A binder for this site on SKP1-like protein 5 from Arabidopsis thaliana has to cover a long stretch of hydrophobic side chains interspersed with charges, amides and exposed loop backbone. Burying the greasy parts is generally useful, but any polar group buried with them needs a partner to replace the water it loses.

Target sequence: MSTKIMLKSSDGKSFEIDEDVARKSIAINHMVEDGCATDVIPLRNVTSKILKIVIDYCEKHVKSKEEEDLKEWDADFMKTIETTILFDVMMAANYLNIQSLLDLTCKTVSDLLQADLLSGKTPDEIRAHFNIENDLTAEEVAKIREENQWAFQ

Starting minibinder: NIKKKIYDKAMEQLKELYILAEEIMKKYKDKMNEEKYKKILQKIKEYIKDGIMDFLEDAFEEIDKKEQ

Modelled complex:
């Protein structure tokens, strides 16, 4: 029987998970080892929607014994995640220090960018897909292009 | 030749994808420490590069089959 860990999302929802699932997060594992997990662990930077996604990932990766199934499962799992919340999942993986999930989200961003380009989307259409319109000033865009100037030489 | 044309196009695409990846990640620069931001951006760029290089390898193998 595994011990239970209680998490509380930033929007106040409680999650009870097995300790081995919680320990997939290095940040939570440290709290358990320090004796700080006897009460509810508040996760002030992760909403319940995103936390559920993170927990589902961690549960699958703890309970699955078949590594070949995990590759296909990961690909299918990432398809269920809308591009608009993909970065929230990435930020949660970073905050909770779940390196395998962080790597998976980085690869997914890369794959989506490449798929958009191959499908013939213009750079503006790709920016719209990732919701980056109106967030960068002309000065910020110019700085990014300057920082990648080798690409234009 | 055909290999050079494919290589040049792939390198052009790689450069464009790097710029787009950095534009996207700029939105999150203030939401994490700078060291972590740079590692994440570099990881995304490395995945992009790997995908482009895999494409080139597959394309060159197909060209080599047809020439044999």

All structures and binding outcomes here are computed in silico by a model, not measured. The binder has two helices and 68 residues, so every residue numbered above 68 belongs to the target.

## Step 1: Lys36Phe

Lys36, on the binder's second helix, rests against the target's Asn94. The calculation favors phenylalanine here, and it is kept. The ring retains Asn94 and also reaches Leu102, so added hydrophobic contact is a plausible reason.

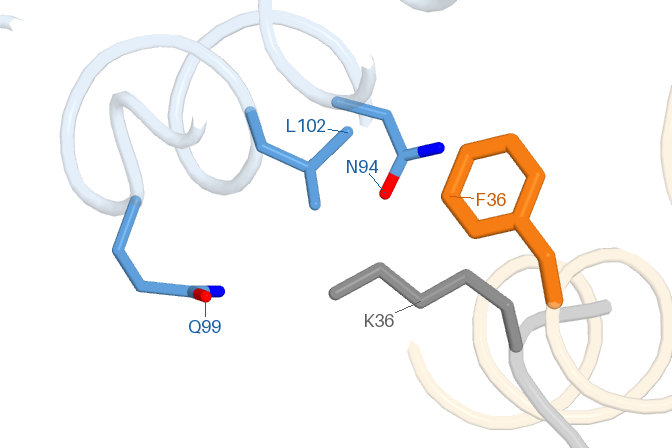
Lys36Phe beside Asn94, Gln99 and Leu102, with the old side chain in gray, the new one in orange and target residues in blue. Only one of the repeated predictions is pictured each time, with dashes for its possible hydrogen bonds; a bond that most other predictions lack is treated as absent in the text.

## Step 2: Tyr18Phe

Tyr18, on the first helix, touches the target's Trp150. Removing its hydroxyl makes the design less likely to bind, by the model, so tyrosine stays. Phenylalanine contacts Asn148 and Ala151 as well as Trp150, which does not explain the loss. The hydroxyl may simply suit this partly polar neighborhood.

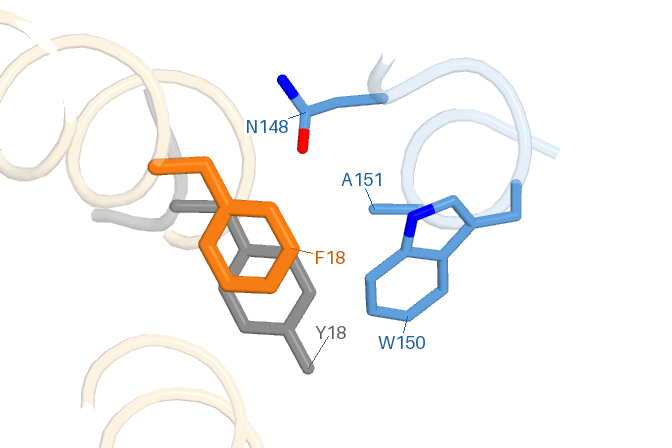
Tyr18Phe with the target's Asn148, Trp150 and Ala151.

## Step 3: Lys15Asp

This substitution reverses the charge of a first-helix residue lying against the target's Phe152. It comes out slightly behind in the prediction and is dropped. Aspartate keeps Phe152 and gains a salt bridge to Arg145, but the binder's Glu22 loses its hydrogen bond to Asn148, which may offset the gain.

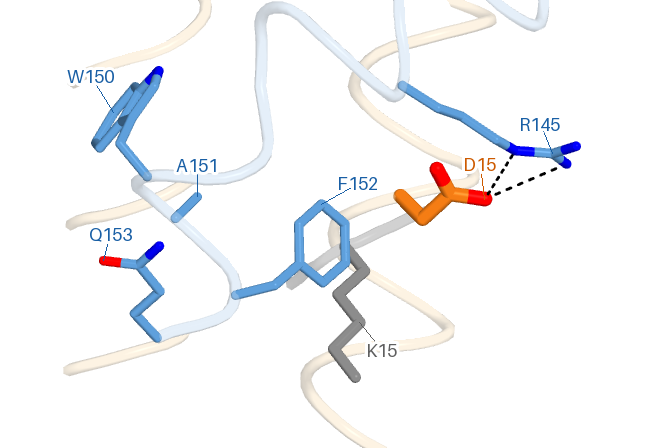
Lys15Asp near the target's Arg145, Trp150 and Phe152.

## Step 4: Glu22Thr, Glu23Gln, Ile24Leu, Phe36Ser

On the first helix, Glu22 touches Ile144 and hydrogen-bonds to Asn148, but sits near the target's like-charged Glu147. Glu23 pairs with Arg127 and touches Leu136, while Ile24 meets Phe87, Leu113 and Phe130. Phe36 contacts Asn94 and Leu102. Together the substitutions are computed to be favorable, and all enter the best design so far.

Thr22 fits against Leu136 and Ile144 without the charge conflict. Gln23 hydrogen-bonds to Arg127 and Asn134, Leu24 meets Phe87 and Ile132, and Ser36 hydrogen-bonds to Asn94. Reduced repulsion and better polar pairing probably help, although no single substitution can take the credit.

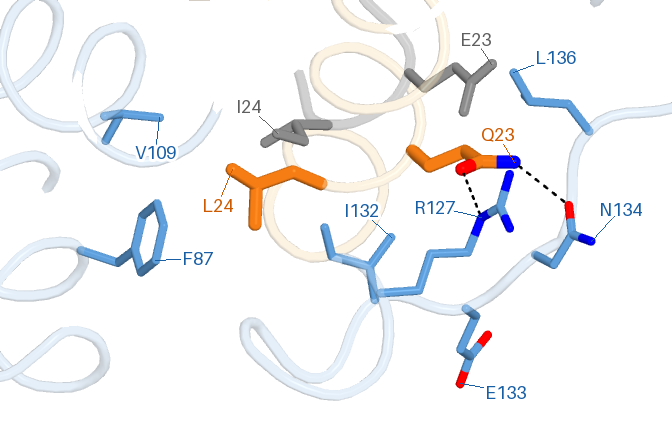
Glu23Gln and Ile24Leu among the target's Phe87, Arg127, Ile132, Asn134 and Leu136.

## Step 5: Tyr18Trp, Ala21Trp, Lys43Arg, Lys49Tyr

Tyr18 now lies against Ile144 and Asn148, and Ala21 just grazes Leu113. On the second helix, Lys43 forms a salt bridge with Asp103 and touches Cys106, while Lys49 meets Ala151 and Phe152. The calculation strongly disfavors this set, and it is discarded.

Trp18 adds Phe152 and a hydrogen bond to Asn148, and Trp21 presses against Leu113. Arg43 keeps the salt bridge but loses Cys106, and Tyr49 only brushes Ala151. Tryptophan may be too bulky for alanine's space, but the contacts do not identify a culprit.

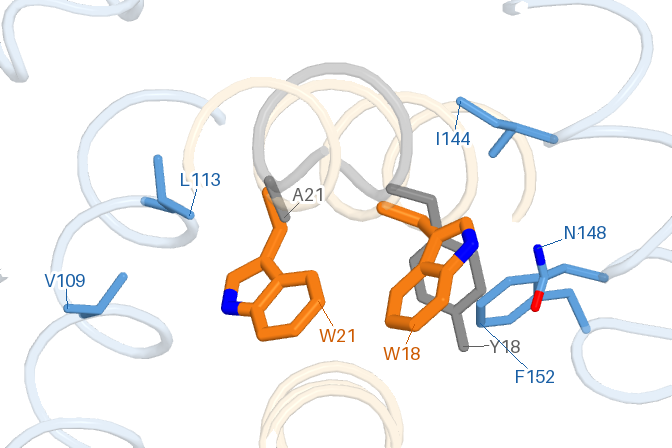
Tyr18Trp and Ala21Trp with the target's Leu113, Ile144, Asn148 and Phe152.

## Step 6: Ile19Tyr

Ile19, on the first helix, faces the target's Val141, Ile144 and Arg145. The prediction is essentially unchanged with tyrosine, so isoleucine remains. The ring gives up Arg145 and picks up Leu136 and Phe152, apparently an even trade.

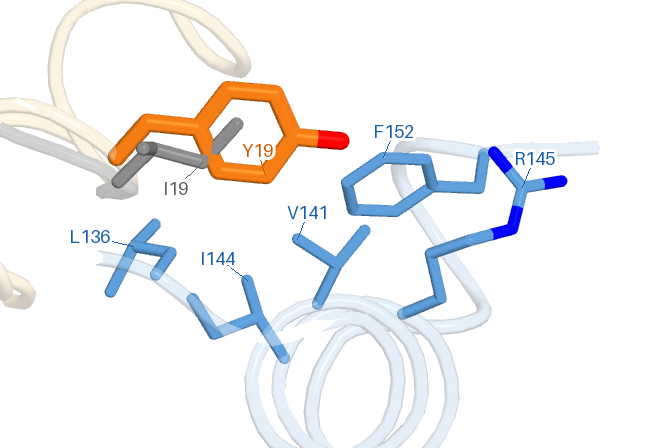
Ile19Tyr amid the target's Leu136, Val141, Ile144, Arg145 and Phe152.

## Step 7: Tyr18Phe, Leu24Ile, Tyr47Lys, Lys66Glu

Tyr18 contacts Ile144 and Asn148, and Leu24 contacts Phe87 and Ile132. On the second helix, Tyr47 covers Cys106 and Lys107, whereas Lys66 has no lasting target partner. This combination comes out behind in the prediction and is not kept.

Phe18 and Ile24 both touch more of the target, and Glu66 remains uninvolved. Lys47 gains a backbone hydrogen bond to Ser110 but leaves Cys106 and places a positive charge beside the target's Lys107. That may contribute, as may Tyr18Phe, which is disfavored alone.

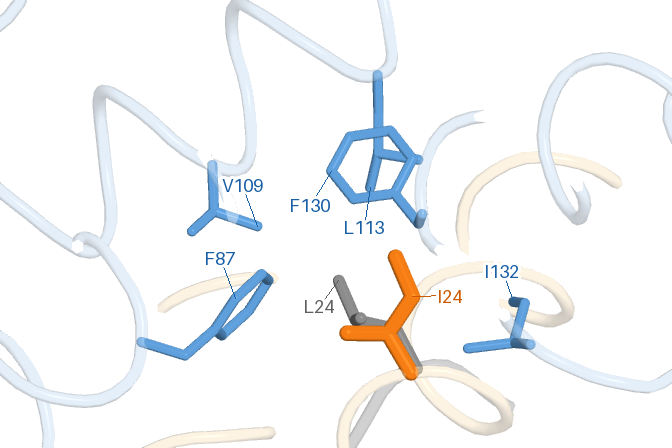
Leu24Ile with the target's Phe87, Leu113, Phe130 and Ile132.

## Step 8: Lys49Val

The binder's Lys49 lies along Ala151 and Phe152, near the target's C-terminus. Valine is neither favored nor disfavored by the calculation, and lysine stays. The shorter side chain holds only Ala151, suggesting that neither length nor charge matters much here.

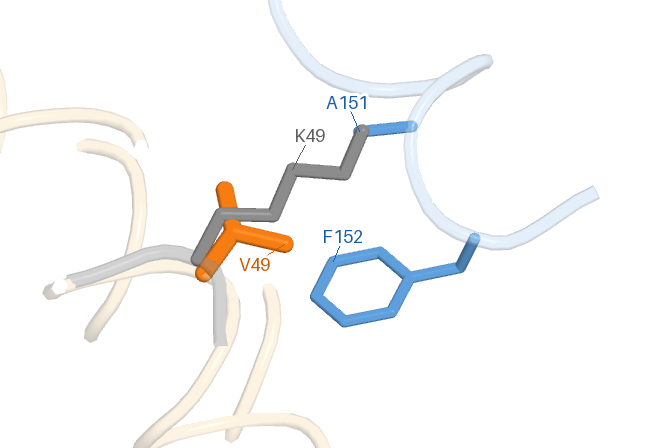
Lys49Val next to the target's Ala151 and Phe152.

## Step 9: Leu14Asp

Leu14, on the first helix, touches the target's Asn148 and Phe152. With aspartate the design is slightly more likely to bind, by the model, and becomes the best design so far. Asp14 sits against Trp150 and hydrogen-bonds to it. The binder's Tyr18 also gains a hydrogen bond to Trp150, and Lys15 gains one to the Asn148 backbone. This network may hold the target's tail more precisely than leucine does.

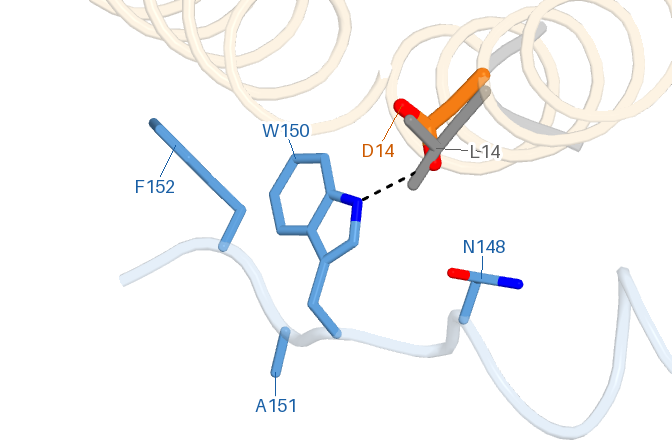
Leu14Asp with the target's Asn148, Trp150, Ala151 and Phe152.

## Step 10: Tyr7Ile, Asp14Leu, Lys43His, Glu57Ile

Tyr7 and Glu57 reach the target's Phe152 from different helices, Asp14 bonds to Trp150, and Lys43 pairs with Asp103. Replacing them is computed to be unfavorable, so none of the substitutions is retained.

Ile7 still reaches Phe152, but Ile57 loses steady contact. Leu14 touches Trp150 without the hydrogen bond, and His43 trades the Asp103 salt bridge for a hydrogen bond. Weaker polar pairing is a reasonable explanation, consistent with step 9.

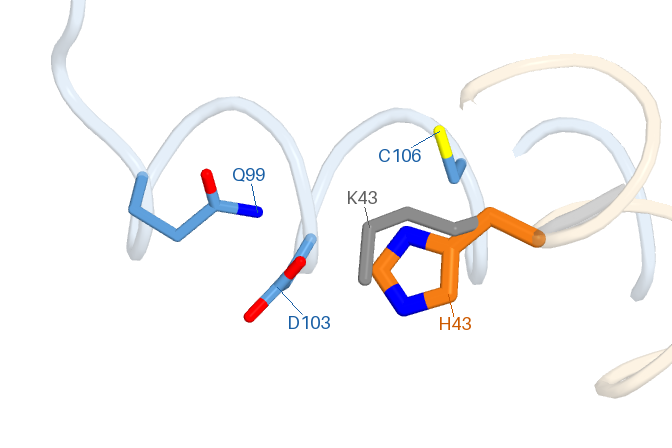
Lys43His beside the target's Gln99, Asp103 and Cys106.

## Step 11: Thr22Glu, Gln23Glu, Lys45Met, Lys49Tyr

Thr22 contacts Leu136 and Ile144, and Gln23 bonds to Arg127 and Asn134. On the second helix, Lys45 hydrogen-bonds to Asn148 and Lys49 now touches Trp150. The variant falls far behind in the prediction and is set aside.

Glu22 keeps threonine's neighbors. Glu23 forms a salt bridge with Arg127 but loses Asn134 and sits close to Asp135. Met45 loses the hydrogen bond, while Tyr49 stays on Trp150. Adding acids while removing lysines probably suits this acidic stretch of the target poorly.

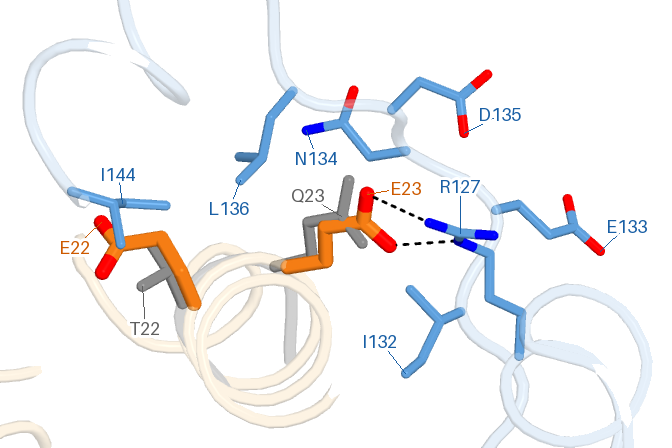
Gln23Glu and Thr22Glu near the target's Arg127, Asn134, Asp135, Leu136 and Ile144.

## Step 12: Leu20Glu, Leu24Trp, Lys26Asn, Gly51Tyr

On the first helix, Leu20 nestles among Pro123, Ile126 and Arg127, Leu24 meets Phe87 and Ile132, and Lys26 pairs with Asp135. Gly51, on the second, skims Gln114. By the model, the result is far less likely to bind, and it is dropped.

The binder's placement is too uncertain to describe new contacts. A charge at a hydrophobic position, crowding by large rings and a lost salt bridge are all possible causes.

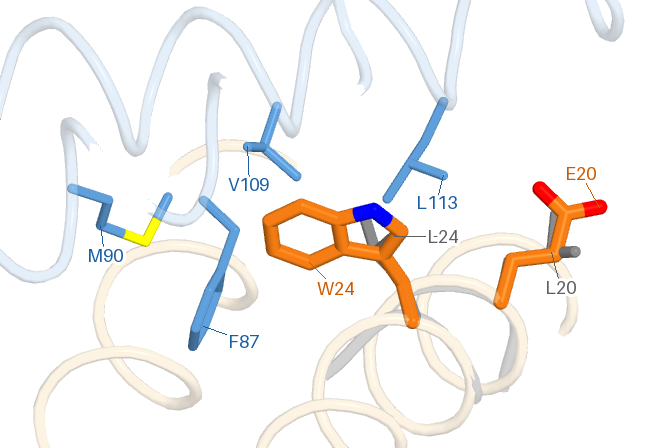
Leu24Trp and Leu20Glu, with the old binder laid onto the new pose and the target's Phe87, Met90, Val109 and Leu113 drawn.

## Step 13: Met11Ala, Thr22Glu, Gln23Tyr, Lys43Glu

Met11, on the first helix, touches Trp150. Thr22 lies against Leu136 and Ile144, Gln23 bonds to Arg127 and Asn134, and Lys43 pairs with Asp103. These substitutions are computed to be highly unfavorable and are not carried forward.

Ala11 loses Trp150, whereas Tyr23 preserves glutamine's hydrogen-bond partners. Glu22 bonds to Asn148 but approaches the target's Glu147, and Glu43 faces Asp103 with a like charge. Repulsion seems the likeliest cause, though it is not isolated.

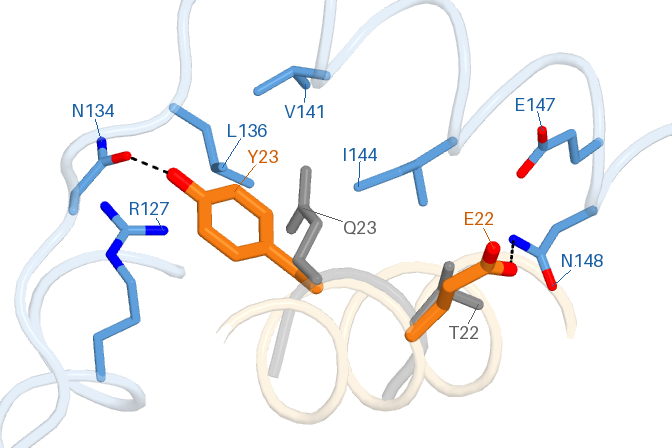
Gln23Tyr and Thr22Glu, with the old binder laid onto the new pose, near the target's Arg127, Asn134, Glu147 and Asn148.

## Step 14: Tyr28Asn

Tyr28, late in the first helix, rests on the target's Phe87 and Met91. Asparagine comes out about level in the prediction, so tyrosine stays. Asn28 retains only Phe87, suggesting that this position's contact with Met91 adds little.

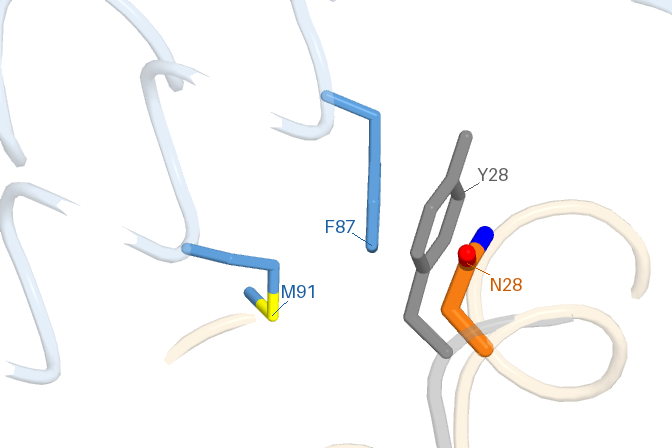
Tyr28Asn beside the target's Phe87 and Met91.

## The resulting design

The best design overall carries Leu14Asp, Glu22Thr, Glu23Gln, Ile24Leu and Lys36Ser. By the model, it is far more likely to bind than the start, and its interface is predicted with confidence.

Final sequence: NIKKKIYDKAMEQDKELYILATQLMKKYKDKMNEESYKKILQKIKEYIKDGIMDFLEDAFEEIDKKEQ

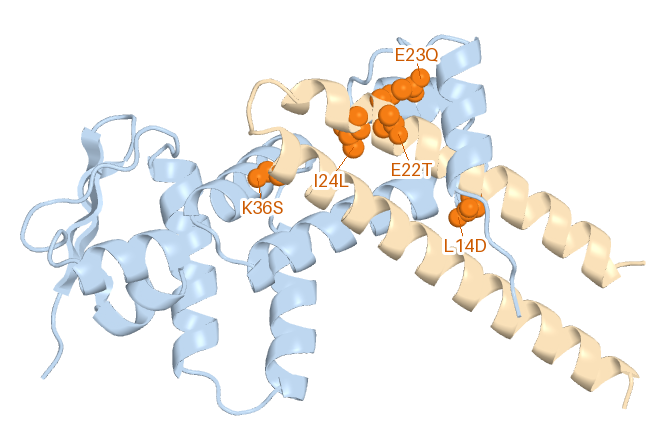
The whole final complex, with the target in pale blue, the binder in pale orange and side chains that differ from the start as orange spheres.

The predictions favor a hydrophobic core in which the binder's Leu17, Leu20, Leu24, Ile40 and Ile44 cover the target's helices, although no step tests these positions singly. Around it they favor matched polar groups: Lys43 for Asp103, Lys26 for Asp135, Lys45 for Asn148, and Asp14 and Tyr18 for Trp150. The preferred designs have a small neutral residue at binder position 22 and an amide at 23, reaching Arg127 and Asn134. Both phenylalanine and serine at 36 appear in improved designs, and positions 19, 28 and 49 tolerate the single substitutions tried.

The calculations argue against removing the Tyr18 hydroxyl. With less certainty, because the substitutions come in groups, they also argue against acids at binder positions 20, 22, 23 and 43, and against tryptophan at 21 or 24.